Target: a bacterial response regulator receiver domain-containing protein.

Target sequence: MHILFVDDLPDTRDVFRLAFGIQGHQTSLASNGREAVEAVREAAFDAIIIDVEMPEMNGFDAVTHIRGLEHGIKVPIIMFTAYGDNEAQEKSTAAGADLLLHKPILPQELLLRIEQLST

Starting antibody Fv, numbered sequentially along each chain: VH: EVQLLESGGGLVQPGGSLRLSCAASGFTFSNYPMSWVRQAPGKGLEWVSSITIDEDGTYYADSVKGRFTISRDNSKNTLYLQMNSLRAEDTAVYYCARITPLGGGGGYGLDVWGQGTTVTVSS VL: QAVLTQPASLSASPGASASLTCTLRSGISVGKYAIYWYQQKPGSPPQYLLRYSSDSNKQQGSGVPSRFSGSKDASANAGILLISGLQSEDEADYYCMIDDKLDFVFGGGTKLTVL

Predicted complex (target, then binder):
């Protein structure tokens, strides 16, 4: 799969890119919502994994924007957050994400969830 | 308050052309895909066309492909429908509607509608 | 074959319930689509009522009374709009809709009469 992974923390991006690469997946990285939106303008991905809490454009706003793009209309989108509550779940659904997961999350769990959404 | 206001309807002969406009207010227009839906007199709703926020994706019903062109100007918060080679069966009220991800996980709905503008194609 | 089929008319008494059906064409499963419902009164544009995908994935339109609810009947391959406690202002045309990549398909509509 070609996965877009969006998180503002460089170490987190590197860990997940390496882990997905070991499993045979290609990973593109974005450090904020604006970069994520631009990545989706330029290419189609098999899945998008995006952090809720980011500078410049938070994850909810980024997902709303991505869902308006041709390459973003149907792609599986998983959001993840350290601060998940009922409000975060409602915002995630309203923005058009498929799933909201609580941190910490193992790369293997993310891959399993992506596979379940793709079927 | 989110509002959509259509204009540009009128009486036109078969084979003629019209350009419809839809003025948007009360929301960030550039963040939303947009749609045109029409309703012939005494008939049901028929989807006509949709456009993505970046204009790269345009979608048309088979009945209007090649004759109608959807476009938008995000700097003017305006959606357009250029209608060429008009036919009697294009006679309808034309609604502008906002597309939102109401279905979650890639499902989309039409949550805000304008009041409509009437197009009459008659000899 | 129409993609979405709705009965042309339905009548019910004030205070009763009305169950409006939206049947998908054979070969298209109701389980795979969100079903959107719209109300239209004479001389007015349609108004969004609600969307139903599942009991855990549904959404009520802004200001829409809770007496409007959605469901699915998998054995009939249909979406259902339930209106309970019918009031005279519920008399309207009702349309179901599904989407596929910003392509939208409407049912033919049901005229609900409250008598």
């Amino acid at each position: 799969m070609h996965i877009l992974f969006v998180d503002d923390l460089p170490d987190t991006r590197d860990v997940f890119r390496l882990a997905f690469g070991i499993q045979g997946h290609q990973t593109s990285l974005a450090s904020n919502g604006r970069e994520a939106v631009e990545a989706v303008r330029e290419a189609a991905f098999d899945a998008i994994i995006i952090d809720v809490e980011m500078p410049e454009m938070n994850g909810f706003d980024a997902v709303t924007h991505i869902r308006g793009l041709e390459h973003g209309i149907k792609v599986p989108i998983i959001m993840f957050t350290a601060y998940g509550d009922n409000e975060a779940q409602e915002k995630s659904t309203a923005a058009g994400a498929d799933l909201l997961l609580h941190k910490p999350i193992l790369p293997q769990e993310l891959l399993l969830r992506i596979e379940q959404l793709s079927t | 308050e989110v509002q959509l206001l259509e204009s540009g309807g009128g009486l036109v002969q078969p084979g003629g052309s019209l350009r419809l406009s839809c003025a948007a207010s009360g929301f960030t227009f550039s963040n939303y895909p947009m749609s045109w839906v029409r309703q012939a007199p005494g008939k049901g709703l028929e989807w006509v066309s949709s456009i993505t926020i970046d204009e790269d994706g345009t979608y048309y019903a088979d009945s209007v492909k090649g004759r109608f062109t959807i476009s938008r100007d995000n700097s003017k918060n305006t959606l357009y429908l250029q209608m060429n080679s008009l036919r009697a069966e294009d006679t309808a009220v034309y609604y502008c509607a906002r597309i939102t991800p109401l279905g979650g996980g890639g499902g989309y709905g039409l949550d805000v509608w304008g009041q409509g503008t009437t197009v009459t194609v008659s000899s | 074959q129409a993609v979405l089929t709705q009965p042309a008319s339905l009548s019910a008494s004030p205070g009763a319930s009305a169950s409006l059906t939206c049947t998908l064409r054979s070969g298209i499963s109701v389980g795979k689509y969100a079903i959107y419902w719209y109300q239209q009164k004479p001389g007015s544009p349609p108004q969004y009522l609600l969307r139903y995908s599942s009991d855990s994935n549904k959404q009520q339109g802004s200001g829409v009374p809770s007496r409007f609810s959605g469901s699915k009947d998998a054995s009939a391959n249909a979406g259902i709009l339930l209106i309970s406690g019918l009031q005279s202002e519920d008399e309207a045309d009702y349309y179901c809709m599904i989407d596929d990549k910003l392509d939208f398909v409407f049912g033919g509509g049901t005229k609900l009469t409250v008598l």

All structures and binding outcomes here are computed predictions, not laboratory measurements.

## Mutant 1

Q: Heavy-chain Tyr59 in CDR-H2 rests against target Ile73, while Gly104 in CDR-H3 grazes target Thr93, Gly96 and Ala97. Is heavy-chain Y59H+G104A worth synthesizing for tighter binding?

A: Probably not; predicted binding looks unchanged, so the starting design remains the incumbent. His59 trades the Ile73 contact for a hydrogen bond to target Glu70, and Ala104 still only skims the surface. Light-chain Asp100 loses its salt bridge to target Lys74, so gains and losses may cancel.

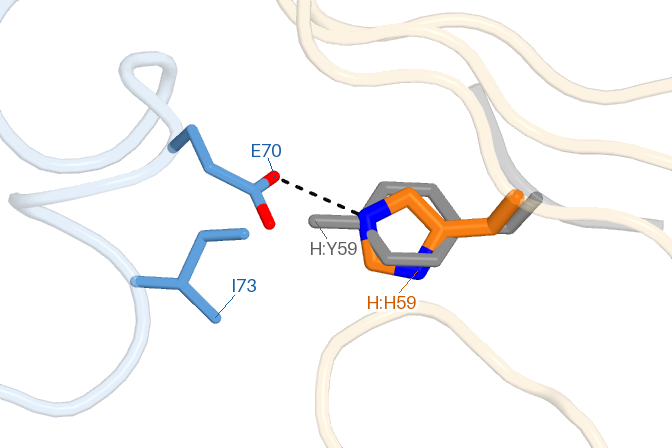
Heavy-chain Y59H beside target Glu70 and Ile73, with the old side chain gray, the new one orange and target residues blue. The close-ups each come from a single predicted structure, whose polar contacts are dashed; the text counts only contacts that most of the models share.

## Mutant 2

Q: Light-chain Asn57 in CDR-L2 brushes target Thr93, and Asp100 in CDR-L3 forms a salt bridge with target Lys74. Does light-chain N57S+D100N make the association less stable?

A: No, predicted stability is about the same, and the incumbent stays. Neither new residue keeps a steady contact, while heavy-chain Pro101 gains one with target Arg67. This particular salt bridge appears dispensable.

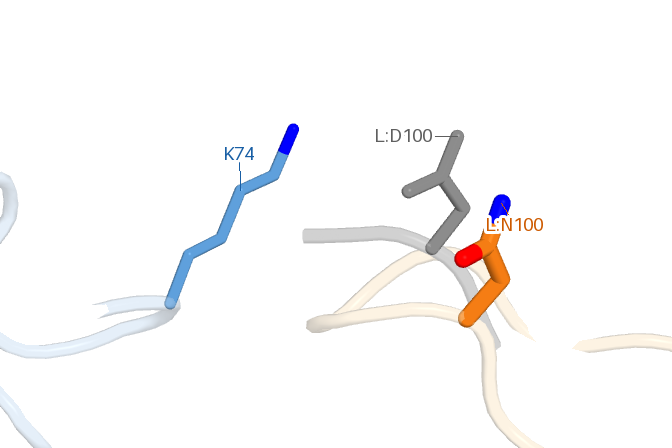
Light-chain D100N beside target Lys74.

## Mutant 3

Q: Heavy-chain Tyr108 in CDR-H3 lies against target Arg67 and Ile73 and hydrogen-bonds to both backbones. How does Y108E affect recognition of the target?

A: Predicted recognition suffers greatly. The antibody can no longer be placed reliably on the target. Glutamate probably cannot replace the ring's packing, and its charge may be costly to bury beside Ile73.

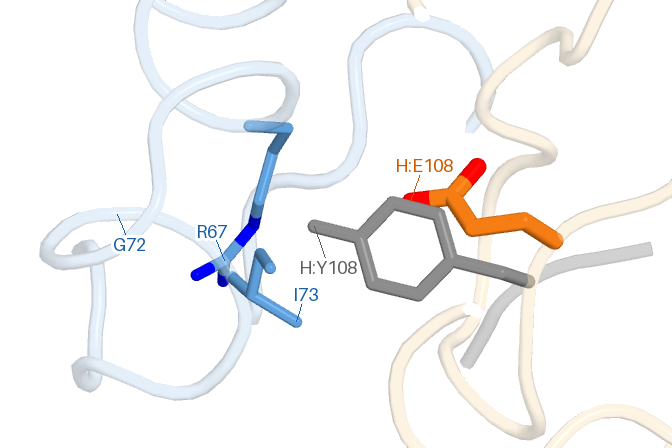
Heavy-chain Y108E with target Arg67, Gly72 and Ile73.

## Mutant 4

Q: Heavy-chain Asp54 in CDR-H2 sits against target Leu69. Which label fits D54W: beneficial, detrimental or neutral?

A: Strongly detrimental, by prediction. No convincing binding arrangement emerges. The site may prefer an acidic side chain, or lack room for tryptophan's double ring.

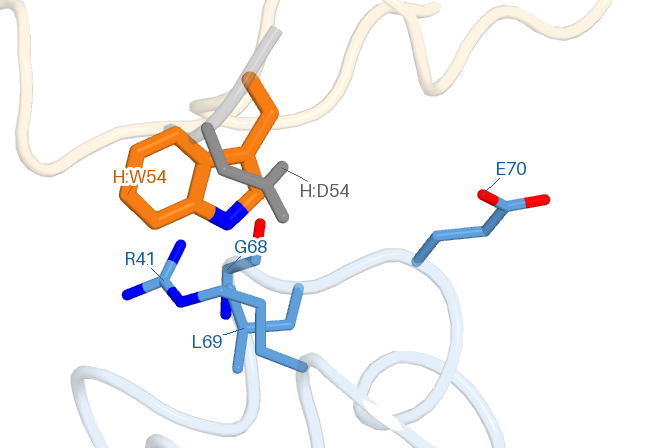
Heavy-chain D54W with target Arg41, Gly68, Leu69 and Glu70.

## Mutant 5

Q: Heavy-chain Gly105 in CDR-H3 shares a backbone hydrogen bond with target Gly96, and heavy-chain Tyr108 holds target Arg67 and Ile73. Is G105Y+Y108L worth making for tighter binding?

A: No, it is predicted to bind far worse. The complex becomes too uncertain to read contacts from. Tyrosine may crowd the glycine-rich loop, and leucine's side chain cannot hydrogen-bond, but their effects cannot be separated.

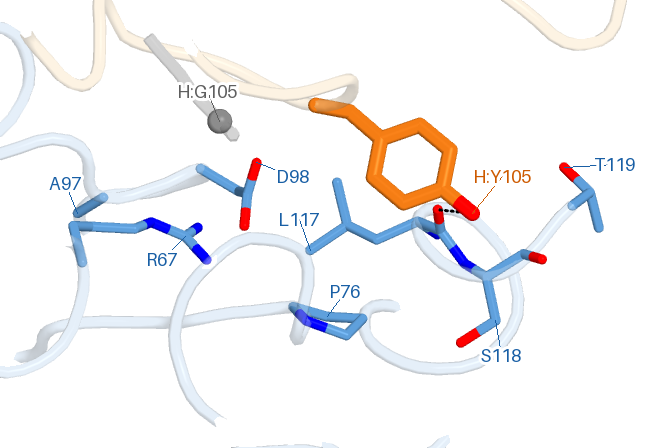
Heavy-chain G105Y with nearby target residues, including Arg67, Ala97 and Asp98.

## Mutant 6

Q: Heavy-chain Tyr108 engages target Arg67 and Ile73, while light-chain Asp99 in CDR-L3 has no lasting target contact. Does heavy-chain Y108H + light-chain D99E destabilize the association?

A: No, it is predicted to become more stable, and this mutant becomes the incumbent. His108 keeps the Arg67 backbone bond and Ile73 packing. Glu99, one carbon longer than aspartate, takes over the salt bridge to target Lys74 from light-chain Asp100.

Elsewhere in the heavy chain, Tyr59 and Gly106 gain hydrogen bonds to target Glu70 and Lys74 respectively, Pro101 meets target Arg67, and Thr52 loses its Glu70 packing. A smaller polar ring and a longer acid may seat the loops better, though neither swap can be credited alone.

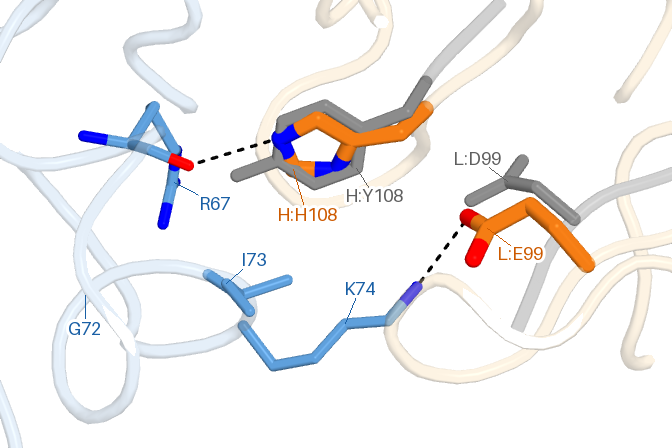
Heavy-chain Y108H + light-chain D99E with target Arg67, Gly72, Ile73 and Lys74.

## Mutant 7

Q: Heavy-chain Thr52 in CDR-H2 lightly touches target Gly68, Leu69, Glu70 and Ile73. Light-chain Lys101 in CDR-L3 lies along target Ile73 and Lys74 and forms a salt bridge with Glu70. What does heavy-chain T52S + light-chain K101L do to recognition?

A: Recognition is predicted to suffer badly. No dependable pose is found. Losing lysine's charge and reach may be responsible, as may losing threonine's methyl group.

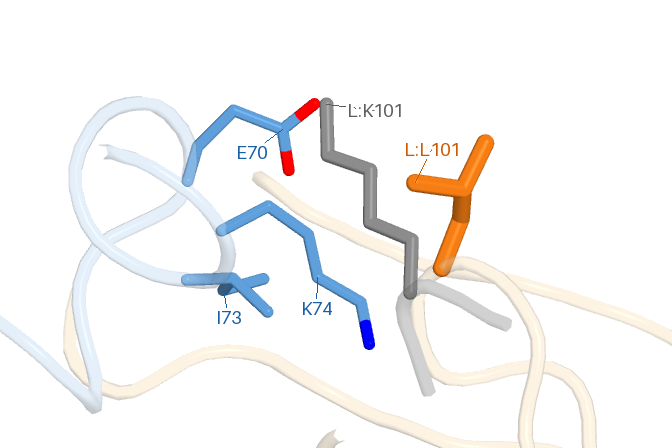
Light-chain K101L, laid onto the incumbent's pose, with target Glu70, Ile73 and Lys74.

## Mutant 8

Q: Heavy-chain Pro101 in CDR-H3 contacts target Arg67, Ala95 and Gly96. Is P101I beneficial, detrimental or neutral?

A: Beneficial in the prediction, so the swap joins the incumbent. Ile101 keeps the Arg67 and Gly96 contacts, while heavy-chain Gly105 and Gly106 gain backbone hydrogen bonds to target Ala97 and Gly96 respectively. Target Glu70 regains heavy-chain Thr52 but loses its bonds to heavy-chain Tyr59 and light-chain Lys101, and target His65 loses one to heavy-chain Asn31. Removing proline's constraint may let the loop settle while preserving nonpolar packing.

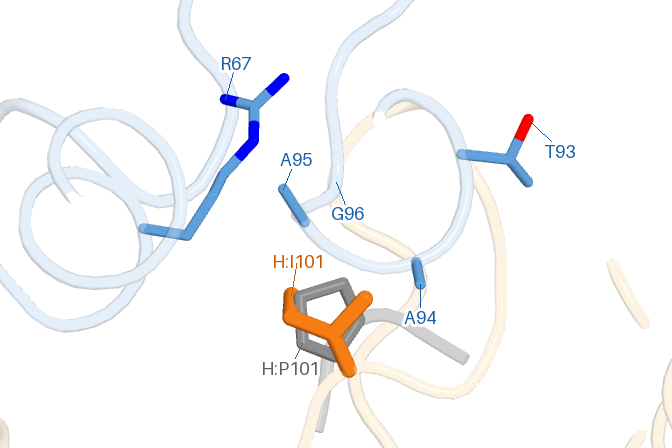
Heavy-chain P101I with target Arg67 and Thr93 through Gly96.

## Mutant 9

Q: Heavy-chain Asp54 touches target Leu69, and light-chain Asn57 now has no steady partner. Does heavy-chain D54E + light-chain N57D merit synthesis for tighter binding?

A: Likely yes; predicted binding improves, and both swaps enter the incumbent. Glu54 keeps Leu69, adds packing and a salt bridge with target Arg41, and hydrogen-bonds to target His65. Heavy-chain Asp56 engages target Leu69 and the Glu70 backbone, although the two recently gained CDR-H3 backbone bonds disappear. Light-chain Asp57 makes no steady contact, so glutamate's extra reach is a plausible explanation, but it is not tested alone.

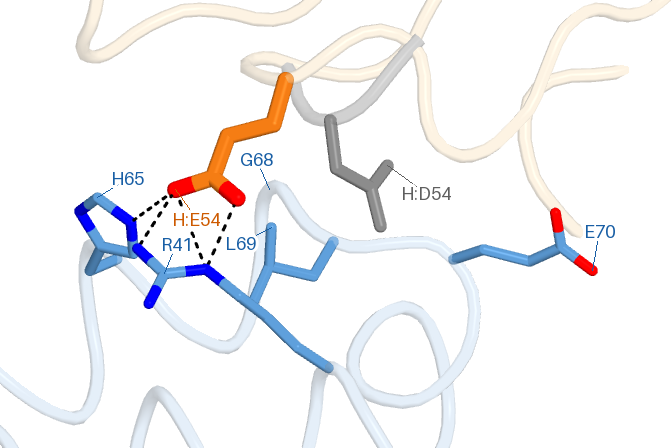
Heavy-chain D54E with target residues including Arg41, His65 and Leu69.

## Mutant 10

Q: Heavy-chain Thr52 now nestles against target Leu69 and Glu70. Does T52E make the association less stable?

A: Yes, far less stable in the prediction. No trustworthy pose remains. A longer, negative side chain may crowd this spot and repel Glu70.

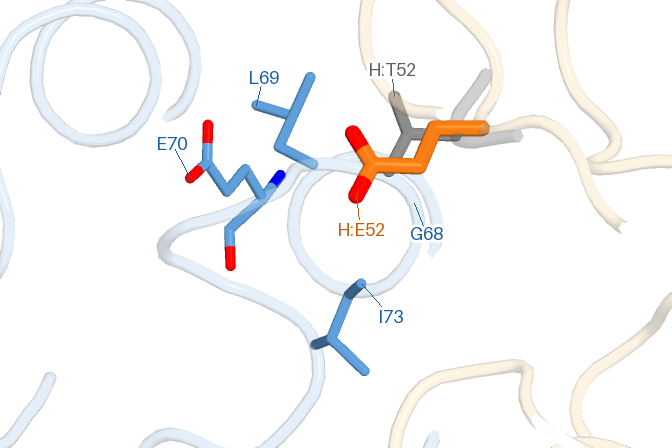
Heavy-chain T52E with target Gly68, Leu69, Glu70 and Ile73.

## Mutant 11

Q: Heavy-chain Asp56 in CDR-H2 contacts target Leu69 and Glu70, bonding to the latter's backbone. Heavy-chain Gly105 skims target Arg67 and Gly96 through Asp98. How does recognition respond to D56A+G105N?

A: Predicted recognition suffers, and the incumbent stays. Asn105 gains a backbone hydrogen bond with target Lys74, but Ala56 only grazes Glu70. Heavy-chain Thr52 loses Leu69, and heavy-chain Glu54 loses its bond to target His65. The loosening of CDR-H2 may outweigh the new bond.

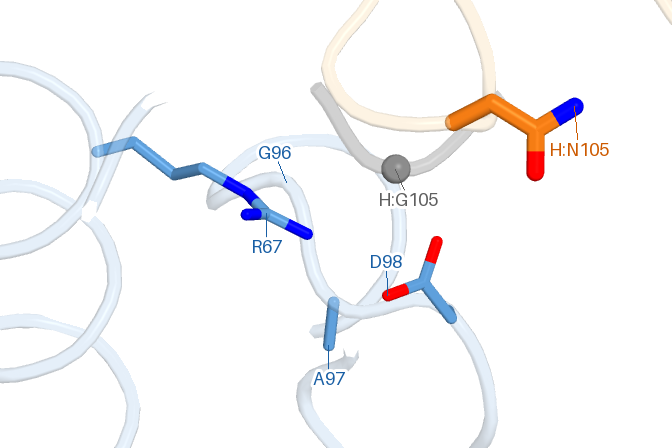
Heavy-chain G105N with target Arg67, Gly96, Ala97 and Asp98.

## Mutant 12

Q: Light-chain Glu99 pairs with the charge of target Lys74, while light-chain Lys101 rests on target Ile73 and Lys74. Would you label E99L+K101L beneficial, detrimental or neutral?

A: Severely detrimental, as computed. The antibody finds no reliable placement. Leucine cannot form the salt bridge, and K101L also features in mutant 7, which suggests that this loop needs its long, charged side chains. Neither swap is isolated, however.

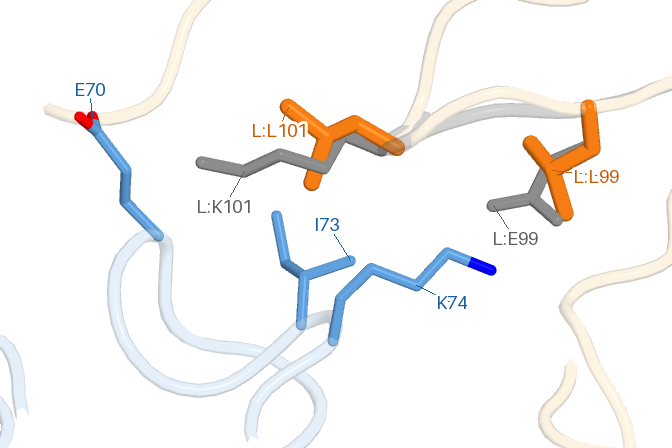
Light-chain E99L+K101L, laid onto the incumbent's pose, with target Glu70, Ile73 and Lys74.

## Mutant 13

Q: Heavy-chain Glu54 touches target Leu69, forms a salt bridge with target Arg41 and hydrogen-bonds to target His65. Is E54I worth synthesizing for tighter binding?

A: No, predicted binding is far worse. Ile54 still lies against Arg41 and Leu69 but makes neither polar bond. New contacts from heavy-chain Ile101 to target Thr64 and Ala95, and from heavy-chain Gly105 to the target Ala97 backbone, do not compensate. Together with D54W, this suggests that the position needs an acid as well as packing.

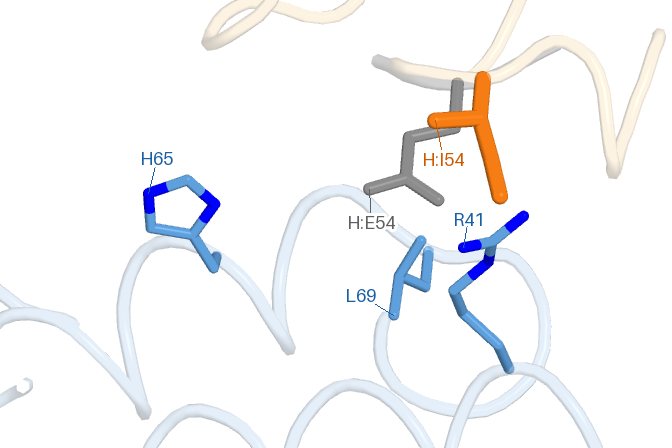
Heavy-chain E54I with target Arg41, His65 and Leu69.

## Mutant 14

Q: Heavy-chain Ile101 contacts target Arg67 and Gly96. Heavy-chain His108 lies against target Arg67 and Ile73 and bonds to the Arg67 backbone. Does I101M+H108G weaken the association?

A: Yes, modelled stability falls sharply. Met101 touches Arg67 and Ile73, but Gly108 holds nothing steadily, and heavy-chain Gly106 loses its bond to target Lys74. The missing ring is a likely cause, though methionine may contribute.

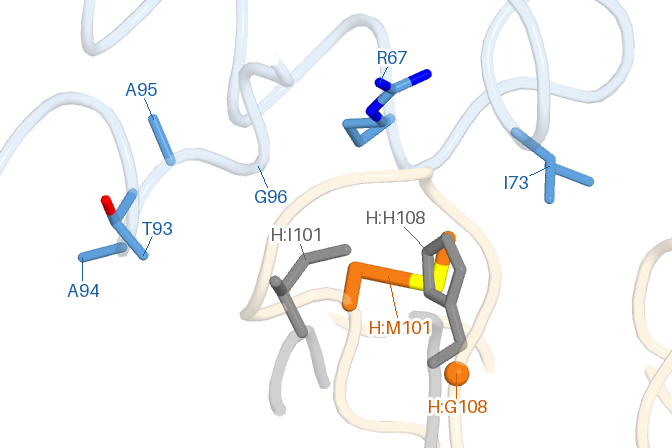
Heavy-chain I101M+H108G with target residues including Arg67, Ile73 and Gly96.

## Mutant 15

Q: Heavy-chain Ile53 in CDR-H2 fits against target His65, Gly68 and Leu69, sharing a backbone hydrogen bond with Gly68. Light-chain Leu102 in CDR-L3 touches target Ile73. How does heavy-chain I53W + light-chain L102E affect recognition?

A: Predicted recognition suffers heavily, leaving the incumbent in place. No credible pose emerges. Tryptophan may prevent a close approach to Gly68, and glutamate probably suits nonpolar Ile73 poorly; either could be responsible.

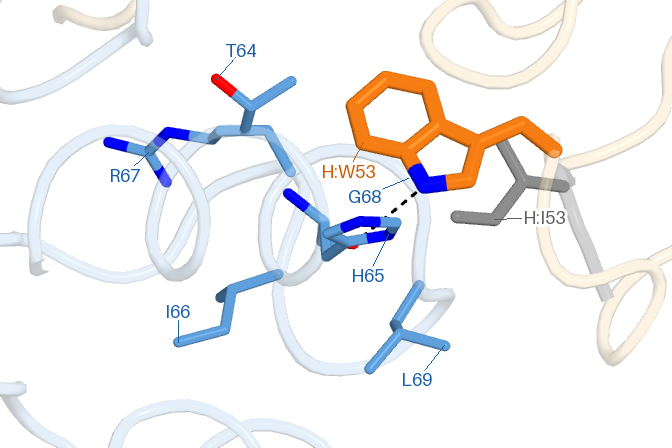
Heavy-chain I53W with target Thr64 through Leu69.

## The resulting design

The best design carries heavy-chain D54E+P101I+Y108H and light-chain N57D+D99E, and is predicted to bind far better than the start.

Its sequence: VH: EVQLLESGGGLVQPGGSLRLSCAASGFTFSNYPMSWVRQAPGKGLEWVSSITIEEDGTYYADSVKGRFTISRDNSKNTLYLQMNSLRAEDTAVYYCARITILGGGGGHGLDVWGQGTTVTVSS VL: QAVLTQPASLSASPGASASLTCTLRSGISVGKYAIYWYQQKPGSPPQYLLRYSSDSDKQQGSGVPSRFSGSKDASANAGILLISGLQSEDEADYYCMIEDKLDFVFGGGTKLTVL

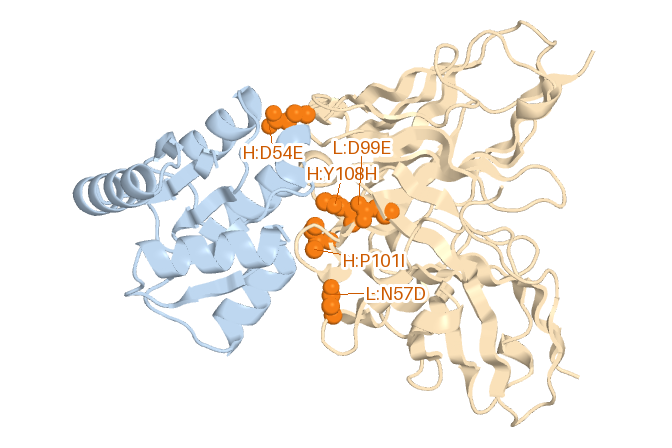
The whole final complex, with the target pale blue, the binder pale orange and side chains that differ from the start as orange spheres.

## What this target wants

In heavy-chain CDR-H2, the predictions favor a long acid at 54 to reach target Arg41 and His65. Around it, compact Thr52, nonpolar Ile53 and hydrogen-bonding Asp56 fit target Gly68 through Glu70.

In heavy-chain CDR-H3, they favor isoleucine over proline at 101, against target Arg67 and Gly96, and a hydrogen-bonding ring at 108, against target Arg67 and Ile73. In the light chain, they favor Glu99 opposite target Lys74, with Lys101 and Leu102 joining heavy-chain Tyr59 around target Ile73.

The clearest choices to avoid are heavy-chain glutamate at 52 or 108 and a hydrophobic residue at 54. Paired swaps also caution, less decisively, against removing the light-chain charges at 99 and 101, charging light-chain 102, enlarging heavy-chain 53 or 105, and trimming heavy-chain 56 or 108.